Target, a tail assembly chaperone or one domain of it: MATRTATSKSPAAQAPDDKPFDFNLDAVKAEVESTPFRVHWNGRRFTFKHMQDLDSWELLAAADSGEANAVMGSLRLALGDEWEEFRKVPMPQYKLMPLFKAYQAHCGMDSGESSASSDS

Starting binder, a nanobody: QVQLQESGGGLVQAGGSLRLSCAASGSLFSLNNLGWYRQAPGKQRELLASITPTDITNYADSVKDRFTISRDNAKNTVYLQINSLKPEDTAVYYCNSAFNIGFLIFGQYWGQGTQVTVSS

Structure prediction before any mutation:
């Protein structure tokens, strides 16, 4: 009589789907390095997600109310859990625009090429 | 929402110069990528020059030694200085303003155009 011991079944953290597909969206990788953008504000460092990593659905939802709302929405999404701390002190208007410009430049959205808006 | 109005076109002799202006409405002008395009009859619209929120410029090879783009954020205005004009520069000139966050385009706006006619 022999008992095999220690048969451990690791739970599959994520089992791949092996069915056929026409396009593997999971295999798409960013062509630009996704380094976070780090900002000193009110005596501490805040970390913004790279713009290409922001949730497209949430950005589009924020933009329904115009470009100013898209700016605020992008900052909220970029900061995530740090957003509430970031907005605790008033943000003077003269700091907001340079902040967003620096964020765009960090993310490569300020390259001097015509933006991705193709003419029709 | 942004409205764009070009001015400064007209009739000029070959070798002459014009300064085109594009006045914009809207509170986020300083965050926009700005560009000048032209379209001659029967031809496709072509990008001539662009300028980013941090004043990085790019020019089409055909015009880079003769044209200069600049912006004045205090006046919400983008300019195109066009020098050493040739008859082939005859076209309608359009300004363009685009607001992007990451790869998503939240606003792209065109002026109605200003005619530049260069006589030989």
């Amino acid at each position: 009589m022999a008992t095999r011991t220690a048969t451990s079944k690791s739970p599959a953290a994520q089992a791949p789907d092996d069915k056929p597909f026409d396009f593997n969206l999971d295999a798409v990788k960013a062509e630009v390095e996704s380094t976070p953008f780090r900002v000193h504000w009110n005596g501490r460092r805040f970390t913004f997600k790279h713009m290409q990593d922001l949730d497209s659905w949430e950005l589009l939802a924020a933009a329904d109310s115009g470009e100013a709302n898209a700016v605020m929405g992008s900052l909220r999404l970029a900061l995530g859990d740090e957003w509430e701390e970031f907005r605790k002190v008033p943000m003077p208007q003269y700091k907001l625009m340079p902040l967003f410009k620096a964020y765009q430049a960090h993310c490569g959205m300020d390259s001097g090429e015509s933006s991705a808006s193709s003419d029709s | 929402q942004v409205q764009l109005q070009e001015s400064g076109g007209g009739l000029v002799q070959a070798g002459g110069s014009l300064r085109l202006s594009c006045a914009a409405s809207g509170s986020l002008f300083s965050l926009n990528n700005l560009g000048w395009y032209r379209q001659a009859p029967g031809k496709q619209r072509e990008l001539l020059a662009s300028i980013t929120p941090t004043d990085i410029t790019n020019y089409a090879d055909s015009v880079k030694d003769r044209f200069t783009i600049s912006r004045d954020n205090a006046k919400n205005t983008v300019y195109l200085q066009i020098n050493s004009l040739k008859p082939e520069d005859t076209a309608v000139y359009y300004c363009n303003s685009a607001f992007n966050i990451g790869f998503l385009i939240f606003g792209q706006y065109w002026g109605q155009g200003t005619q530049v006619t260069v006589s030989s």

The site was largely helical. It included the target's hydrophobic Leu59, Leu60, Val71 and Phe100 and polar Glu67, Lys101 and Gln104, with Met109 and Asp110 in a loop. Numbering runs sequentially along each chain, not by an antibody scheme, and CDR1 to CDR3 are the nanobody's binding loops. All structures and all effects of sequence changes were computed, not measured.

## Trial 1: N58S

In the model, N58S appeared to leave the binder no better or worse at binding the target. Neither the starting design nor this CDR2 variant could be placed reliably on the target, so there were no contacts to compare. The starting design was kept.

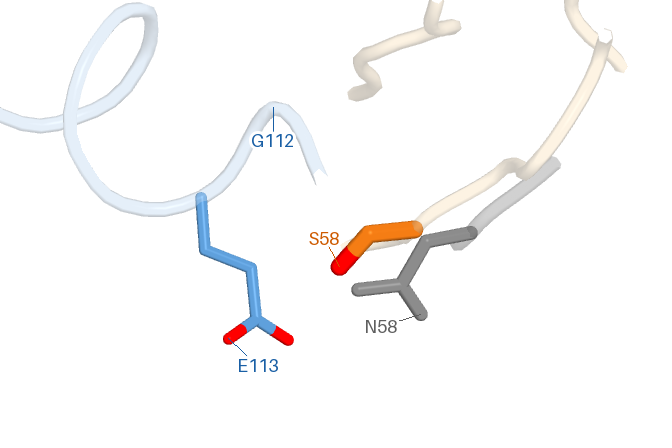
N58S with the target's Gly112 and Glu113, the old side chain in gray, the new one in orange and target residues in blue. The close-ups each come from a single predicted structure, whose polar contacts are dashed; the text goes by what most predictions agree on, which may be fewer bonds.

## Trial 2: P53F + F103L

With P53F + F103L, recognition of the target was predicted to improve. A defined binding position emerged. Phe53 in CDR2 lay against the target's Lys101, Gln104, Met109 and Asp110, while Leu103 in CDR3 also met that methionine. Both offered hydrophobic surface, though their contributions could not be separated. This became the best design so far.

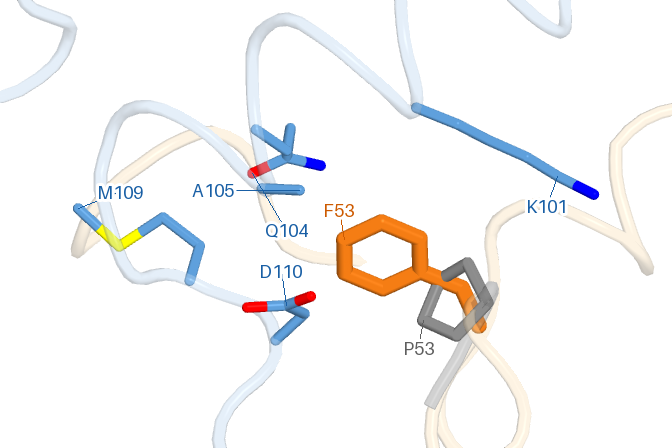
P53F with the target's Lys101, Gln104, Met109 and Asp110.

## Trial 3: F106I

Once F106I was made, the binder was expected to bind far better. In CDR3, Phe106 had rested on the target's Leu59, Leu60 and Ala63, whereas Ile106 met Ala63 and Glu67. The binder's Phe99 also gained contact with the target's Phe100. The smaller, branched side chain may have let the loop settle against the helices. The change was kept.

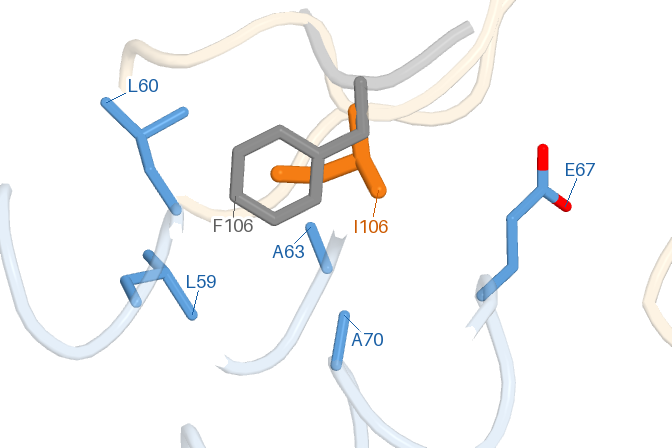
F106I with the target's Leu59, Leu60, Ala63 and Glu67.

## Trial 4: S30G + N32H + A98R

S30G + N32H + A98R improved predicted binding. In CDR1, His32 hydrogen-bonded to the target's Glu67, where Asn32 had lacked a stable contact, and Gly30 grazed the target's Lys101 as serine had. Unlike alanine, Arg98 in CDR3 brushed the target's Ser114 to Ala116. The binder's Gly102 lost a backbone hydrogen bond to the target's Gln104. Histidine suits an acidic partner, but this trial isolated no single change. All three were carried forward.

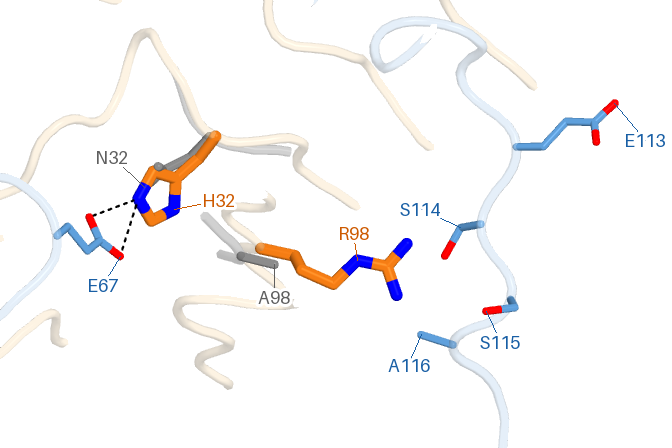
A98R and N32H with the target's Glu67, Ser114, Ser115 and Ala116.

## Trial 5: F53S + T57K

F53S + T57K appeared to leave modelled binding about the same. Ser53 traded the ring's broad packing for a hydrogen bond to the target's Gln104, and neither residue at CDR2 position 57 held a contact. An aromatic at binder position 53 thus seemed dispensable here. The pair was not adopted.

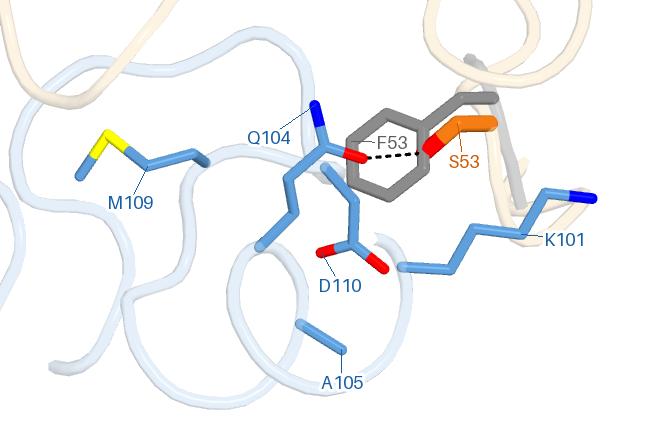
F53S with the target's Lys101, Gln104, Met109 and Asp110.

## Trial 6: S50D + F53G + L104F

With S50D + F53G + L104F, recognition was predicted to continue largely unaltered. In CDR2, Asp50 hydrogen-bonded to the backbone of the target's Glu113, where serine had only skimmed Gly112, while Gly53 retained just a light touch on the target's Lys101. Phe104 in CDR3 covered the target's Ser56, Leu59 and Leu60 as leucine had, and the binder's Ile101 lost the target's Met51. Gains and losses may have cancelled, and the best design so far stood.

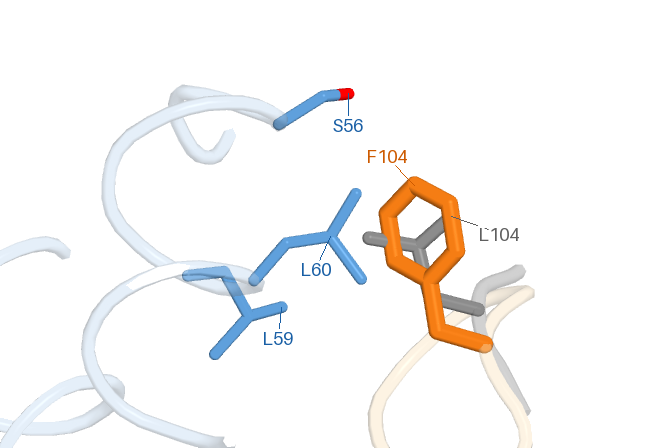
L104F with the target's Ser56, Leu59 and Leu60.

## Trial 7: F53S + F99N

After F53S + F99N, the binder was expected to bind far worse. In CDR3, Phe99 had packed against the target's Glu67, Val71 and Phe100; Asn99 instead hydrogen-bonded to Glu67 and Gln104. Ser53 made a backbone hydrogen bond to the target's Lys101, and the binder's Ile56 lost the target's Asp110. Since F53S had been tolerated in trial 5, the likelier cause was F99N, whose polar bonds apparently could not replace hydrophobic packing. Both were discarded.

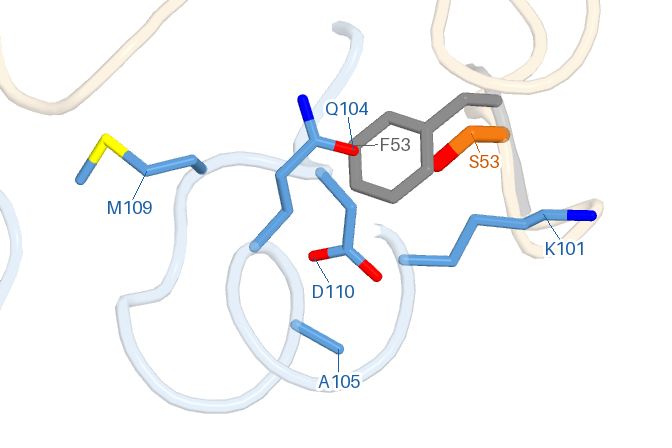
F53S with the target's Lys101, Gln104, Met109 and Asp110.

## Trial 8: I106A

I106A weakened predicted binding. Ile106 now spanned the target's Ala63, Glu67 and Ala70, but alanine scarcely reached Ala63, and the binder's Ile101 lost the target's Met51. Together with trial 3, this suggested an intermediate best size, with phenylalanine too bulky and alanine too short. Isoleucine stayed.

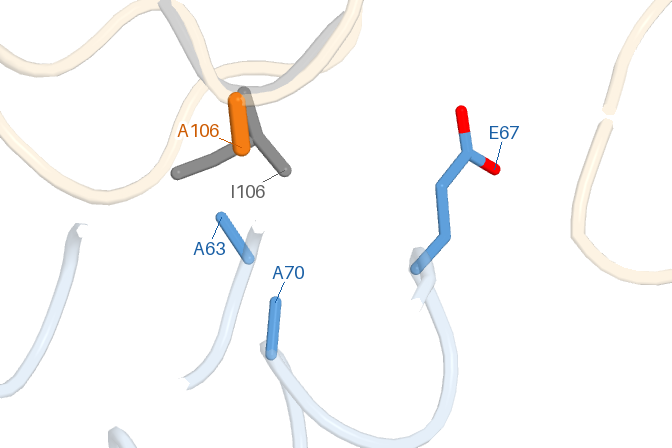
I106A with the target's Ala63, Glu67 and Ala70.

## Trial 9: G102L

In the model, G102L left the binder far worse at binding. Gly102 in CDR3 had lightly touched the target's Met51 and Met109. Leucine packed against both and against Gln52, while the binder's Ile101 lost the target's Ser74. The loop may have needed glycine's small size or backbone freedom more than the extra packing. Glycine was retained.

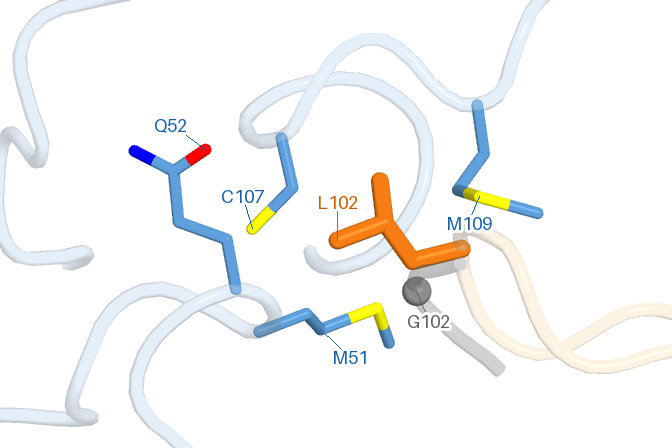
G102L with the target's Met51, Gln52 and Met109.

## Trial 10: L28H

With L28H, recognition was predicted to deteriorate. Leu28 in CDR1 had leaned on the target's Glu67 and Ala68, whereas histidine found no lasting contact. The binder's Gly102 regained its backbone bond to the target's Gln104, but this apparently did not offset the lost nonpolar packing. The change was dropped.

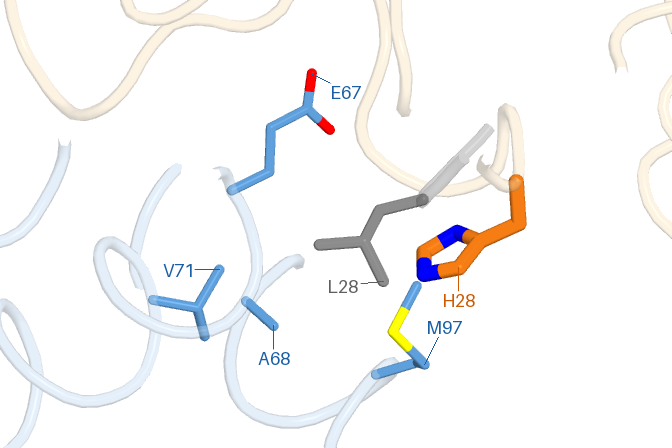
L28H with the target's Glu67, Ala68, Val71 and Met97.

## Trial 11: N100L

Once N100L was made, the binder was expected to bind better. Leu100 in CDR3 kept asparagine's backbone hydrogen bond to the target's Gln104 and added packing against Met109, a natural partner for leucine.

Elsewhere, the binder's Leu31 gained a backbone hydrogen bond to the target's Gln104, its Asn33 bonded to the backbone of the target's Met109, and its Phe53 reached the target's Ala105. Although the binder's Ile56 lost the target's Asp110, the loops seemed better seated together. This became the best design so far.

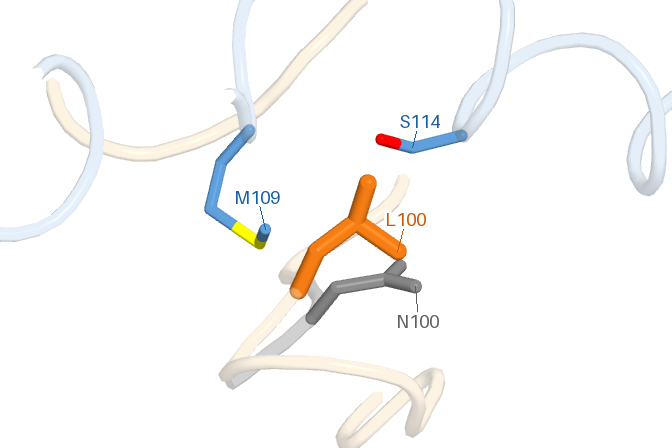
N100L with the target's Met109 and Ser114.

## Trial 12: R98T

R98T weakened predicted binding. By now Arg98 had no persistent target contact, and threonine made none, so direct contacts did not explain the result. The binder shifted, and the new contacts of its Leu31, Asn33 and Phe53 disappeared, while its Ile56 and Ile106 picked up the target's Asp110 and Glu67, respectively. Arginine was kept.

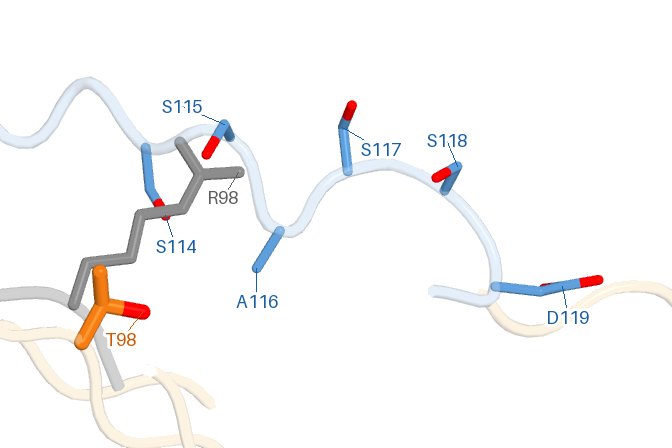
R98T with the target's Ser114 to Asp119.

## Trial 13: R98D

In the model, R98D appeared to leave the binder worse at binding. Aspartate made no stable contact either, and the binder moved again. Its Leu104 gained the target's Ser56, but its Leu31 and Asn33 lost their hydrogen bonds and its Leu100 left the target's Met109. Arginine, which stayed, may have supported the loop's shape or suited the target's acidic tail from a distance.

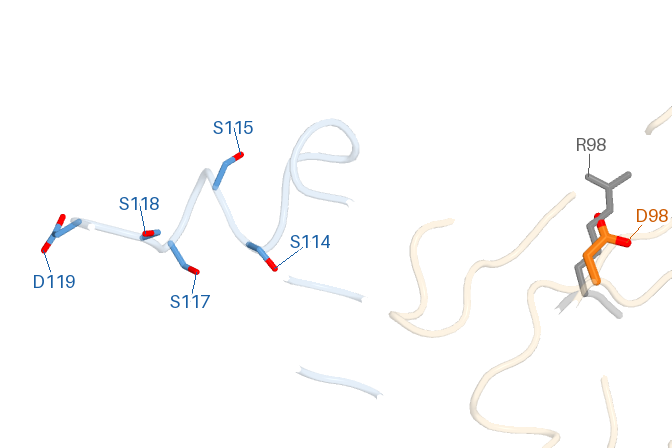
R98D with the target's Ser114, Ser115 and Asp119.

## Trial 14: R98L + I101Y + I106A

With R98L + I101Y + I106A, recognition was predicted to deteriorate sharply. In CDR3, Ile101 had nestled among the target's Met51, Leu59, Ala70, Ser74 and Phe100. Tyrosine gave up Met51 and Phe100, adding Ala63 and a hydrogen bond to the Ala70 backbone. Leu98 met the target's Ser115, and Ala106 loosened the contact with the target's Ala63.

The binder shifted, shedding the contacts its Leu31, Asn33 and Phe53 had gained in trial 11. Shortening Ile106 and replacing Arg98 had each been costly before, so tyrosine's share was unclear. None was adopted.

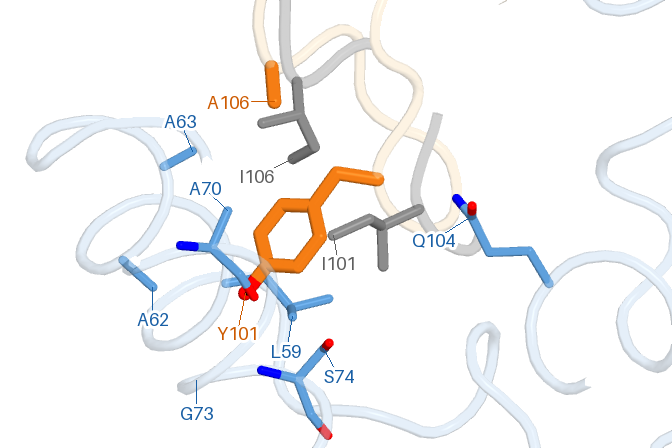
I101Y and I106A with the target's Leu59, Ala63, Ala70 and Ser74.

## Trial 15: G30A + F99E

After G30A + F99E, the binder was expected to bind far worse. Gly30 had skimmed the target's Met97 and Lys101, but the variant could not be placed reliably at all. Glutamate at binder position 99 would put a negative charge beside the target's Glu67 and hydrophobic Val71 and Phe100. That was a plausible cause, although G30A could not be excluded. Both were rejected.

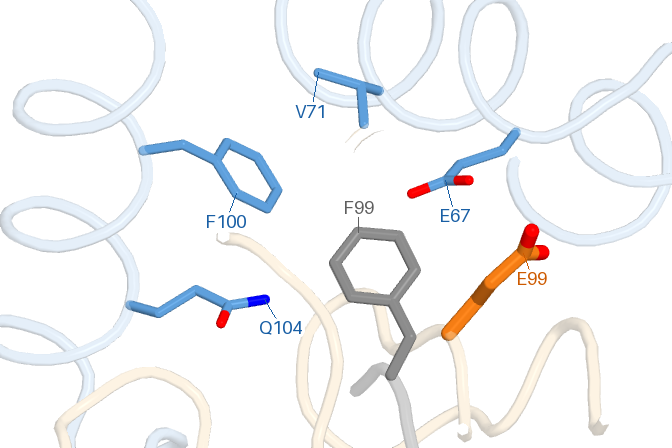
F99E with the target's Glu67, Val71, Phe100 and Gln104.

## Trial 16: F99G

F99G greatly weakened predicted binding. Glycine merely grazed the target's Glu67, leaving behind Val71 and Phe100. The binder shifted: its His32 and Ile106 gained packing around the target's Glu67, but its Leu31 lost the target's Lys101 and Gln104, and its Asn33 lost its hydrogen bond. This lone change supported the inference that the ring anchored the interface, and Phe99 stayed.

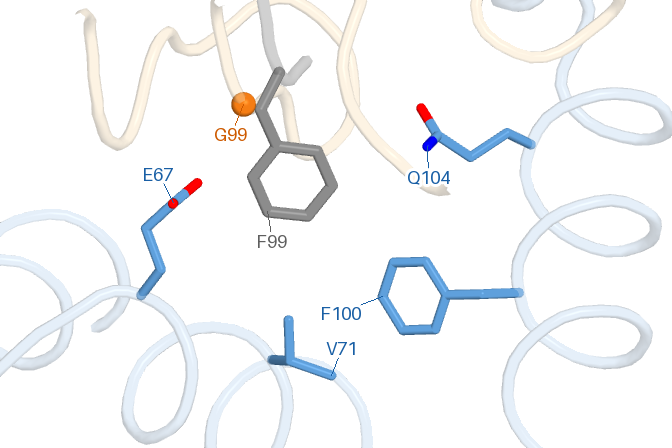
F99G with the target's Glu67, Val71, Phe100 and Gln104.

## What the predictions favor

The best design came from trial 11 and carried S30G + N32H + P53F + A98R + N100L + F103L + F106I. It was predicted to bind far better than the start, with a confidently modelled interface.

Final sequence: QVQLQESGGGLVQAGGSLRLSCAASGSLFGLHNLGWYRQAPGKQRELLASITFTDITNYADSVKDRFTISRDNAKNTVYLQINSLKPEDTAVYYCNSRFLIGLLIIGQYWGQGTQVTVSS

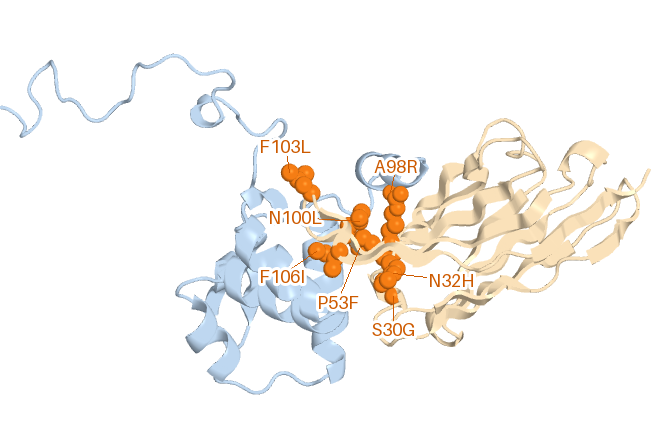
The final complex, with the target in pale blue, the binder in pale orange and side chains differing from the start as orange spheres.

The predictions favored a hydrophobic CDR3 with well-matched side chains: aromatic Phe99 against the target's Val71 and Phe100, Leu100 against the target's Met109, and medium-sized Ile106 against the target's Ala63. The binder's Ile101 and Leu104 covered the patch around the target's Leu59, though neither was varied alone. Gly102 and Arg98 were preferred despite little direct contact.

Around this core, the binder's Leu28 packed against the target's Glu67, to which the binder's His32 and Tyr109 hydrogen-bonded. The backbones of the binder's Leu31 and Leu100 bonded to the target's Gln104. Binder position 53 made broad contacts but accepted small residues in some combinations.

The predictions argued against small or polar residues at binder position 99, bulk at 102, phenylalanine or alanine at 106, histidine at 28 and replacing Arg98, even where a change added contacts.